# Mutating a minibinder against a bacterial SMI1/KNR4 family protein

The binder covered a surface of the target, a bacterial SMI1/KNR4 family protein, that included the strand from Asp122 to Trp126, the adjoining Asn121, and a loop carrying Phe80 and Met82. The binder's third strand paired with that target strand, while the loop following it reached the target's Ala102, Lys105 and Tyr115. All structures were computed, and every statement about binding rests on a prediction for the interface, not on a measurement.

Target sequence: MWKKFIKDISSDYIFKNPANISDLEQLESIFKIKLPTELKTFLNETDGVYGEYGCPLIWSSNQIQQENINIRSHKELNDFCMTFESLFFFSDAGNGDLFAYAVTKNGTIEKGDIYVWNHENDSRTWVAPSLQKFIEWWNQGKITI

Starting binder: MTKEELEAIADELNASGKANAYVEYEERLDDWQLVVDYIHPKTGKPRKSIWSADFPEIEYSYILR

Residues numbered up to 65 belong to the binder, and all higher numbers to the target. Each round was made on, and compared with, the running best, initially the starting binder. Mutations were carried forward only where stated.

## 1. Lys42→Asn and Lys48→Gln

Lys42, in a loop, packed against the target's Glu76 and Phe80 and formed a salt bridge with Glu76. Lys48, in the third strand, hydrogen-bonded to Asn121 through its backbone. Predicted binding was reduced. Gln48 kept that bond, while Asn42 retained Phe80 and exchanged Glu76 for a hydrogen bond to the Asp79 backbone. Pro41, Ile58 and Tyr62 lost packing on the Phe80 loop, which may account for the loss.

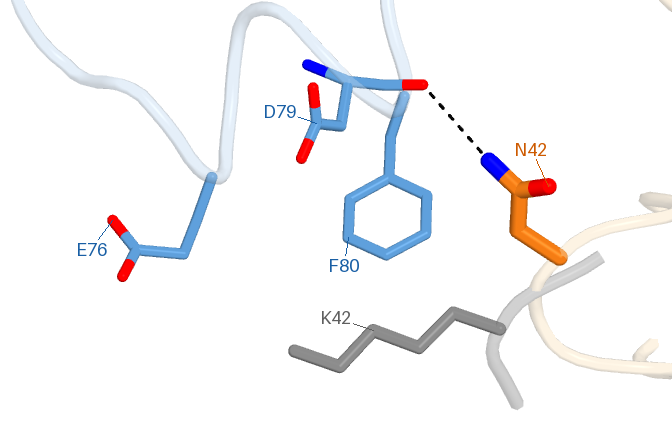
Lys42→Asn near target Glu76, Asp79 and Phe80, with the old side chain gray, the new one orange and target residues blue. Dashes in these pictures mark polar contacts in a single prediction; the text follows the consensus of the predictions, so the two can differ.

## 2. Arg28→Gln and Pro56→Ala

Both positions lay in loops: Arg28 hydrogen-bonded to the target's Lys142 backbone, and Pro56 rested on Ala102 and Thr104. The predicted loss was large, and the variant could not be placed reliably. Either arginine's reach or proline's rigidity may have been missed.

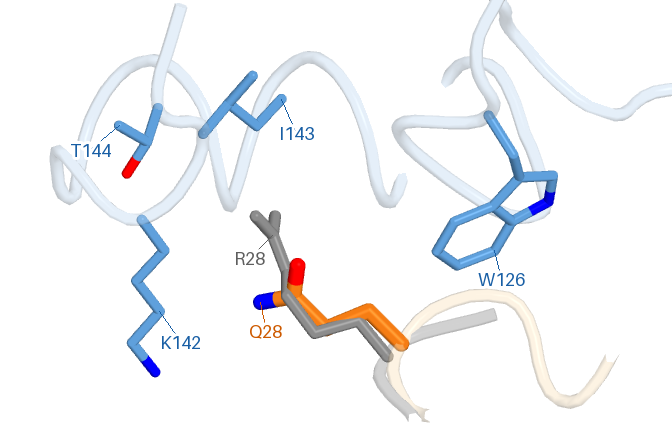
Arg28→Gln, overlaid on the earlier pose, with target Trp126, Lys142, Ile143 and Thr144.

## 3. Arg47→Met

Arg47, in the third strand, hydrogen-bonded to the target's Phe80 backbone and packed against Asn121. The predicted effect was negative. Met47 preserved the packing, but its side chain has no hydrogen-bond donor, the likely reason for the loss.

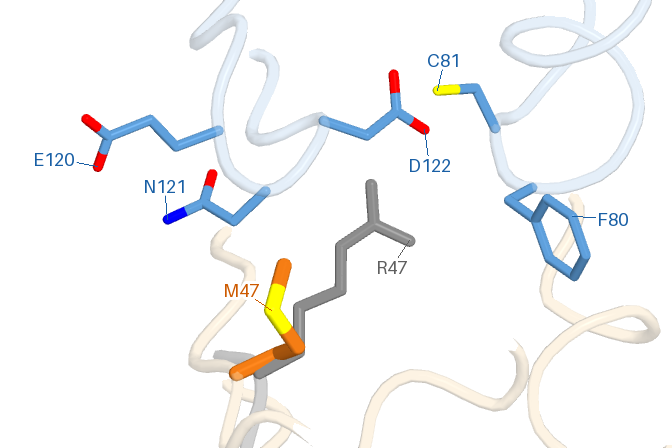
Arg47→Met beside target Phe80, Cys81 and Glu120 to Asp122.

## 4. Ser49→Asn

Ser49, also in the third strand, hydrogen-bonded to the target's Asn121 backbone. Predicted binding was sharply reduced, and no dependable pose emerged. The longer amide side chain may have fitted poorly beside the paired strands.

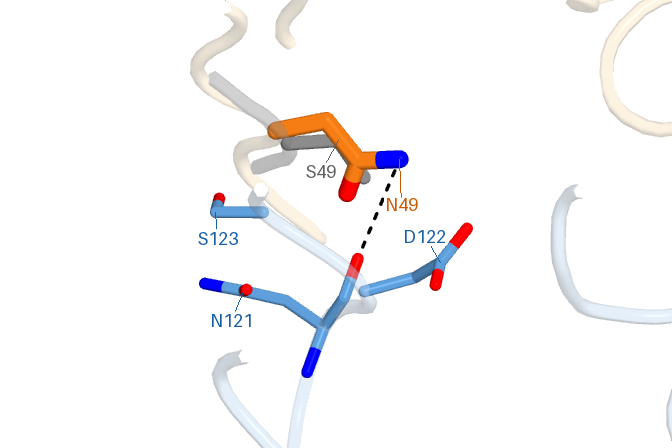
Ser49→Asn with target Asn121, Asp122 and Ser123.

## 5. Phe55→Gln and Ile58→Trp

In the loop after the third strand, Phe55 packed among the target's Met82, Ser86, Leu87, Ala102, Tyr115 and Arg124, and Ile58 touched Met82. The pair was predicted to destabilize the complex greatly, leaving its arrangement uncertain. A polar amide on a largely hydrophobic patch and a bulky indole beside Met82 were both plausible causes.

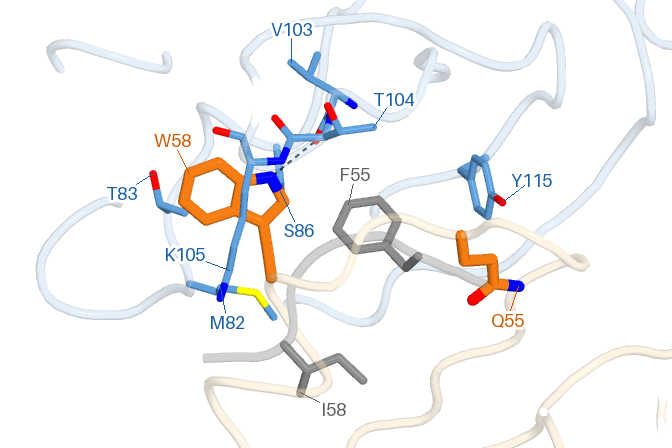
Phe55→Gln and Ile58→Trp near target Met82, Ser86, Thr104 and Tyr115.

## 6. Tyr38→Trp and Arg65→Trp

Tyr38, in the second strand, only grazed the target's Asn121, while the C-terminal Arg65 hydrogen-bonded to the Asp79 backbone. A large predicted loss followed, with no trustworthy pose. Added bulk or the removal of the arginine could have been responsible.

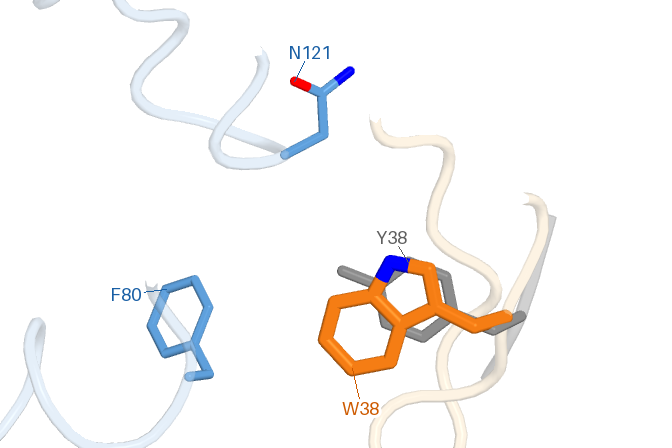
Tyr38→Trp with target Phe80 and Asn121.

## 7. Glu57→Pro and Ile58→Ala

These loop residues lay against the target's Lys105 and Met82, respectively. Predicted binding was reduced. Pro57 still met Lys105, but Ala58 left Met82 and only brushed Thr83. The binder shifted, gaining contacts with Trp126 and Trp137 while His40 and Pro41 lost Phe80 and Lys42 lost Glu76. A stiffer loop or a smaller hydrophobic side chain may have unseated it.

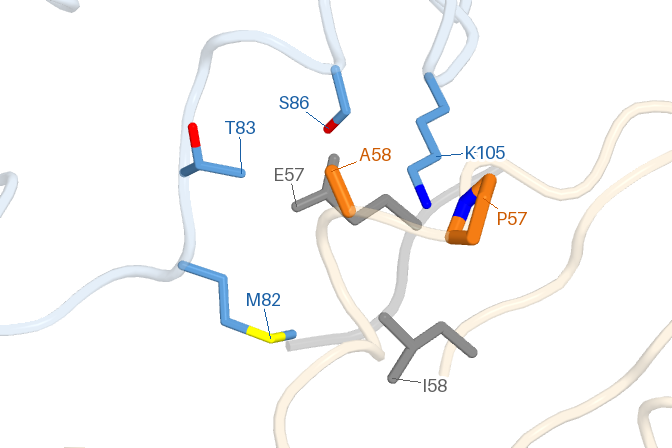
Glu57→Pro and Ile58→Ala with target Met82, Thr83, Ser86 and Lys105.

## 8. Arg28→Tyr and Glu59→Ile

Arg28 bonded to the target's Lys142 backbone, and the loop residue Glu59 packed against Met82. The predicted effect was strongly negative, and the binder's position was unresolved. As in round 2, the loss accompanied removal of Arg28, but a second mutation again obscured the cause.

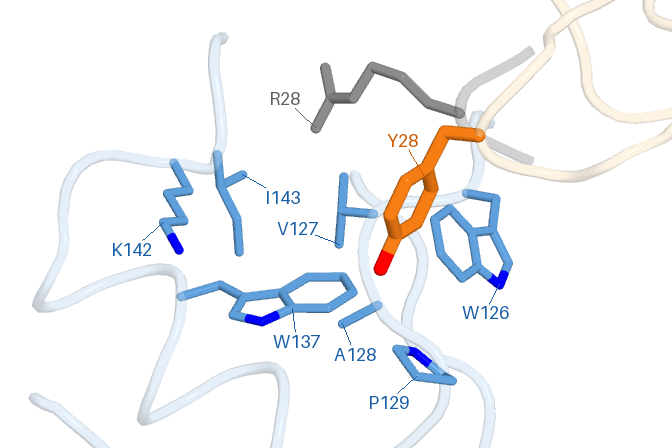
Arg28→Tyr, overlaid on the earlier pose, near target Trp126, Trp137 and Lys142.

## 9. Lys42→Tyr

Lys42 packed on the target's Phe80 and formed a salt bridge with Glu76. Predicted binding was improved, and this variant became the running best. Tyr42 gave up Glu76 and contacted only Phe80. An aromatic ring against that phenylalanine was probably worth more than the salt bridge, suggesting that the bridge's removal alone did not explain round 1.

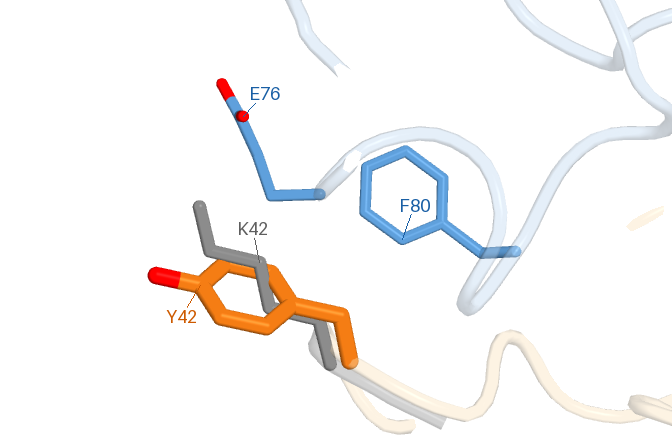
Lys42→Tyr with target Glu76 and Phe80.

## 10. Arg47→Met

This mutation was repeated alongside Tyr42, where Arg47 still bonded to the target's Phe80 backbone and touched Asn121. The result was a predicted loss. Met47 again kept only the packing. Ser49, Trp51 and Phe55 gained contacts, but Pro41 left Phe80 and Ser52 lost its bond to Trp126. The missing hydrogen bond at position 47 remained the likeliest cause.

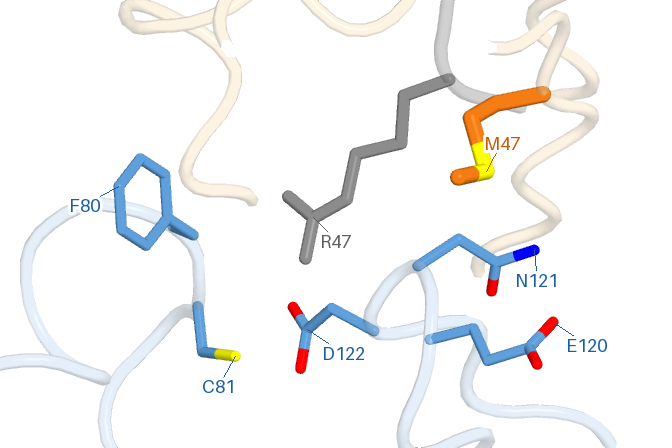
Arg47→Met near target Phe80, Cys81 and Glu120 to Asp122.

## 11. Asp54→Met and Phe55→Trp

Asp54, in the loop, formed a salt bridge with the target's Lys111, packed and hydrogen-bonded with Tyr115, and lay near the like-charged Asp113. Phe55 occupied the patch around Leu87, Ala102, Tyr115 and Arg124. Predicted binding was greatly reduced, without a reliable pose. Tryptophan may have been too large there, although Met54 could also have contributed.

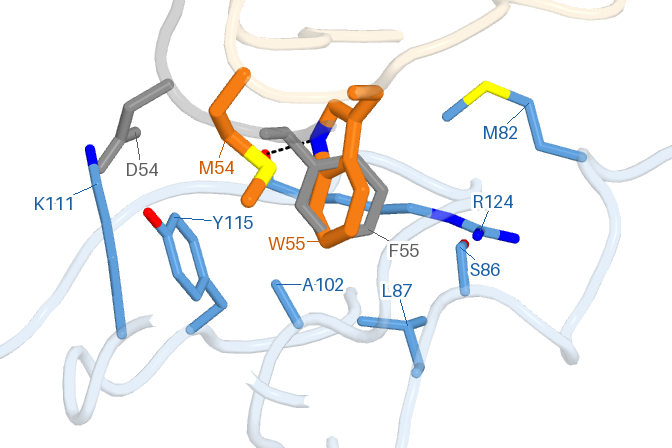
Asp54→Met and Phe55→Trp near target Leu87, Ala102, Lys111, Tyr115 and Arg124.

## 12. Lys48→Thr

Lys48 met the target only through its backbone hydrogen bond to Asn121. The mutation produced a large predicted loss. Thr48 kept the same bond, so the contacts offered no explanation.

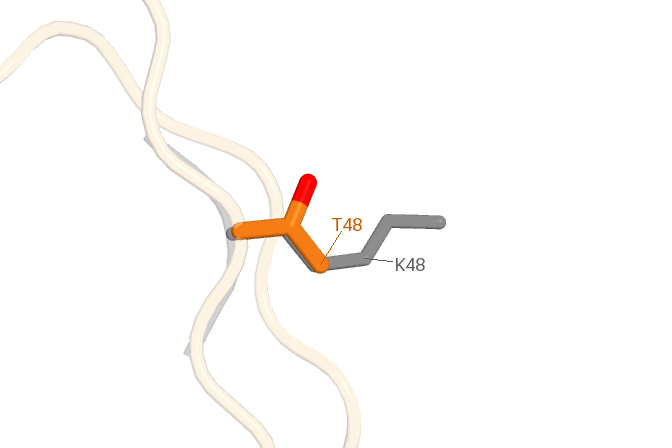
Lys48→Thr, with no target residue close enough to be drawn.

## 13. His40→Asn and Ser49→Thr

His40, in the second strand, packed against the target's Phe80, and Ser49 bonded to the Asn121 backbone. The predicted effect was positive, and both mutations joined Tyr42 in the running best. Thr49 preserved the bond, whereas Asn40 scarcely reached Phe80 and Ile58 lost Met82. Threonine retains a hydroxyl and favors strand conformations, which may have helped, but neither mutation was tested alone.

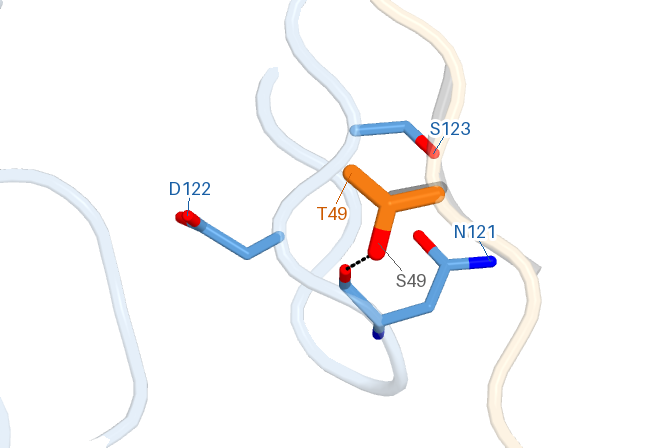
Ser49→Thr with target Asn121, Asp122 and Ser123.

## 14. Arg47→Met and Thr49→Asn

Arg47 and Thr49 hydrogen-bonded to the target backbone at Phe80 and Asn121, respectively. Changing both was predicted to destabilize the complex substantially. Met47 lost its bond, although Asn49 still bonded to Asn121 and the Lys48 backbone gained a bond to Ser123. Each new residue had been unfavorable alone in earlier designs, so both probably contributed.

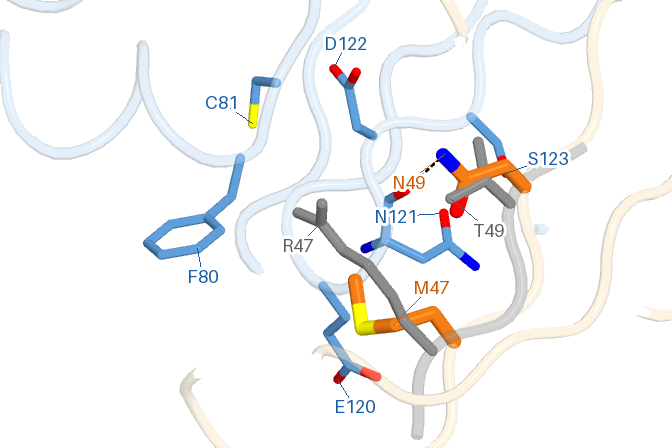
Arg47→Met and Thr49→Asn beside target Phe80, Cys81 and Glu120 to Ser123.

## 15. Asp54→Phe and Phe55→Leu

Asp54 interacted with the target's Lys111 and Tyr115, close to Asp113, while Phe55 covered the patch from Met82 to Arg124. The pair gave a predicted gain and entered the running best. Phe54 lost the salt bridge but packed on Tyr115 and Trp126, keeping a backbone bond to Tyr115. Leu55 touched only Tyr115 and Arg124.

Elsewhere, Ile58 regained Met82, Tyr62 reached Asp79 and Arg65 bonded to the Asn78 backbone, while Ser52 lost its bond to Trp126. Aromatic packing and relief of repulsion from Asp113 may explain the gain. Since Met54 had also removed the charge in round 11, the size and shape of the pair probably mattered too.

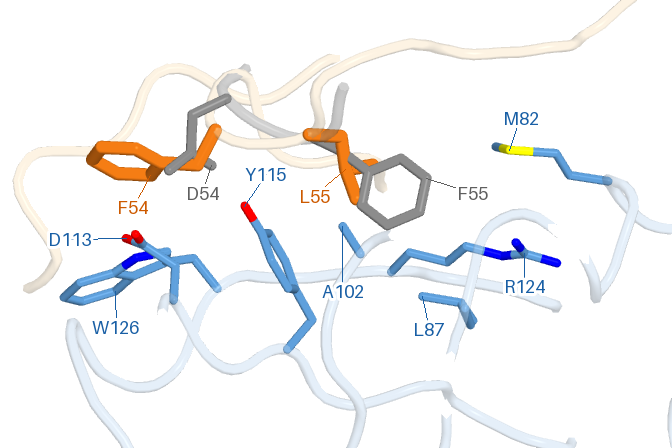
Asp54→Phe and Phe55→Leu near target Asp113, Tyr115, Arg124 and Trp126.

## 16. Lys48→Arg

Lys48 still contributed only its backbone bond to the target's Asn121. Despite the conserved charge, predicted binding was sharply reduced and the pose was uncertain. As with threonine, direct contacts did not explain this sensitivity.

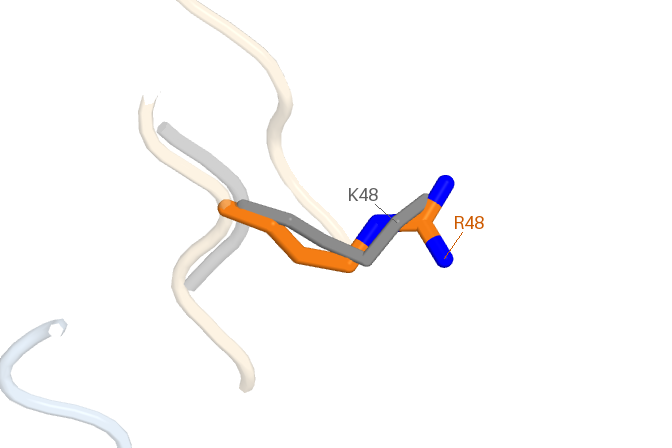
Lys48→Arg, overlaid on the earlier pose, with no target residue close enough to be drawn.

## 17. Leu29→Ala and Glu59→Met

These loop residues packed against the target's Trp126 and Met82, respectively. The predicted loss was large. Ala29 still touched Trp126, but Met59 made no persistent contact. The binder shifted toward Trp126 and Trp137, while Pro41 and Tyr42 left Phe80 and Lys48 lost its bond to Asn121. This displacement probably underlay the loss, though either mutation could have caused it.

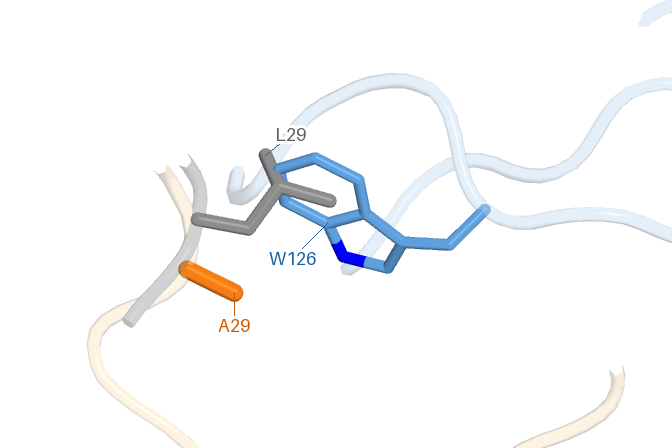
Leu29→Ala at target Trp126, with the old binder overlaid on the new pose.

## 18. Gln33→Tyr and Glu57→Asp

Gln33, in the second strand, lightly touched the target's Thr125. Glu57 packed on Thr104 and Lys105 and bonded to the Lys105 backbone. The predicted effect was strongly negative. Asp57 kept those contacts and Tyr33 reached Trp126, but the binder moved. Asn40 and Thr43 took over contact with Phe80 from Pro41, Tyr42 and Arg47, apparently a poor exchange.

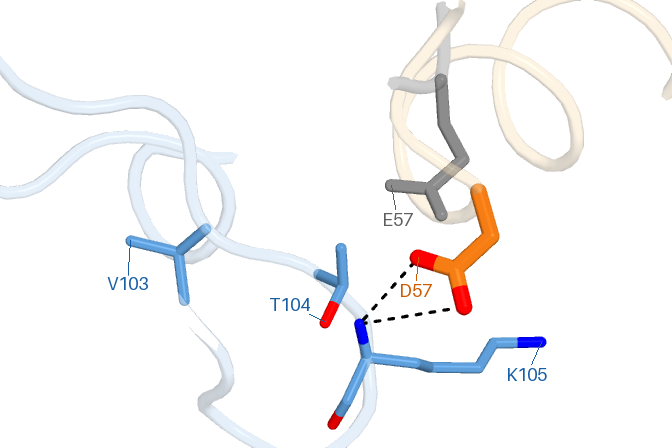
Glu57→Asp with target Val103, Thr104 and Lys105.

## 19. Arg47→Thr

Arg47 bridged the target's Phe80 backbone and Asn121. Predicted binding was greatly reduced. Thr47 kept the Asn121 packing but not the hydrogen bond, and Tyr62 and Arg65 lost their contacts with Asp79 and Asn78. Together with the methionine variants, this suggested that the position needed both length and a hydrogen-bond donor.

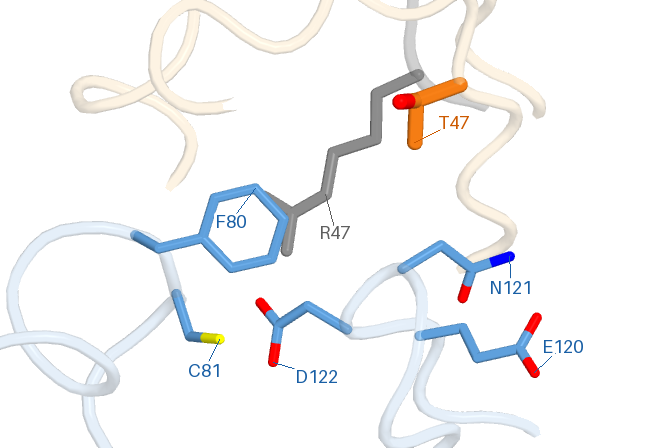
Arg47→Thr beside target Phe80, Cys81 and Glu120 to Asp122.

## The resulting design

The best design overall came from round 15 and carried His40→Asn, Lys42→Tyr, Ser49→Thr, Asp54→Phe and Phe55→Leu. Its predicted binding was greatly improved over the start, and its interface was modelled with confidence.

Final binder: MTKEELEAIADELNASGKANAYVEYEERLDDWQLVVDYINPYTGKPRKTIWSAFLPEIEYSYILR

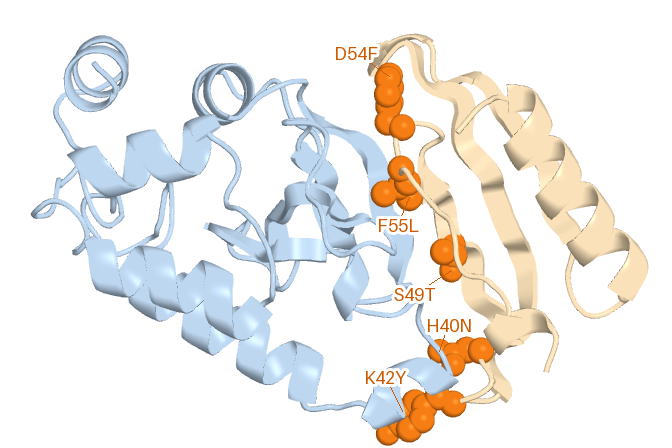
The final complex, with the target pale blue, the binder pale orange and side chains that differ from the start as orange spheres.

## What the target wants from a binder

The predictions favored a binder strand, residues 47 to 52, running along the target from Asn121 to Thr125, with backbone pairing at Arg124 and Trp51 against Met82. Within it, they favored arginine at 47 to reach the Phe80 backbone, a small hydroxyl side chain at 49 and, for unexplained reasons, lysine at 48.

On one side, the models favored an aromatic residue at 42 against the target's Phe80, accompanied by Pro41 and Tyr62. On the other, they favored phenylalanine at 54 against Tyr115 and Trp126, paired with leucine at 55. The starting salt bridges to Glu76 and Lys111 were dispensable.

The predictions disfavored methionine or threonine at 47, asparagine at 49, and changes that shifted the binder toward Trp137 at the expense of its packing on Phe80. Glutamine or tryptophan at 55 and replacements of Arg28, Leu29, Pro56 to Glu59 or Arg65 also accompanied predicted losses, but only in double mutants, so the case for avoiding each is less certain.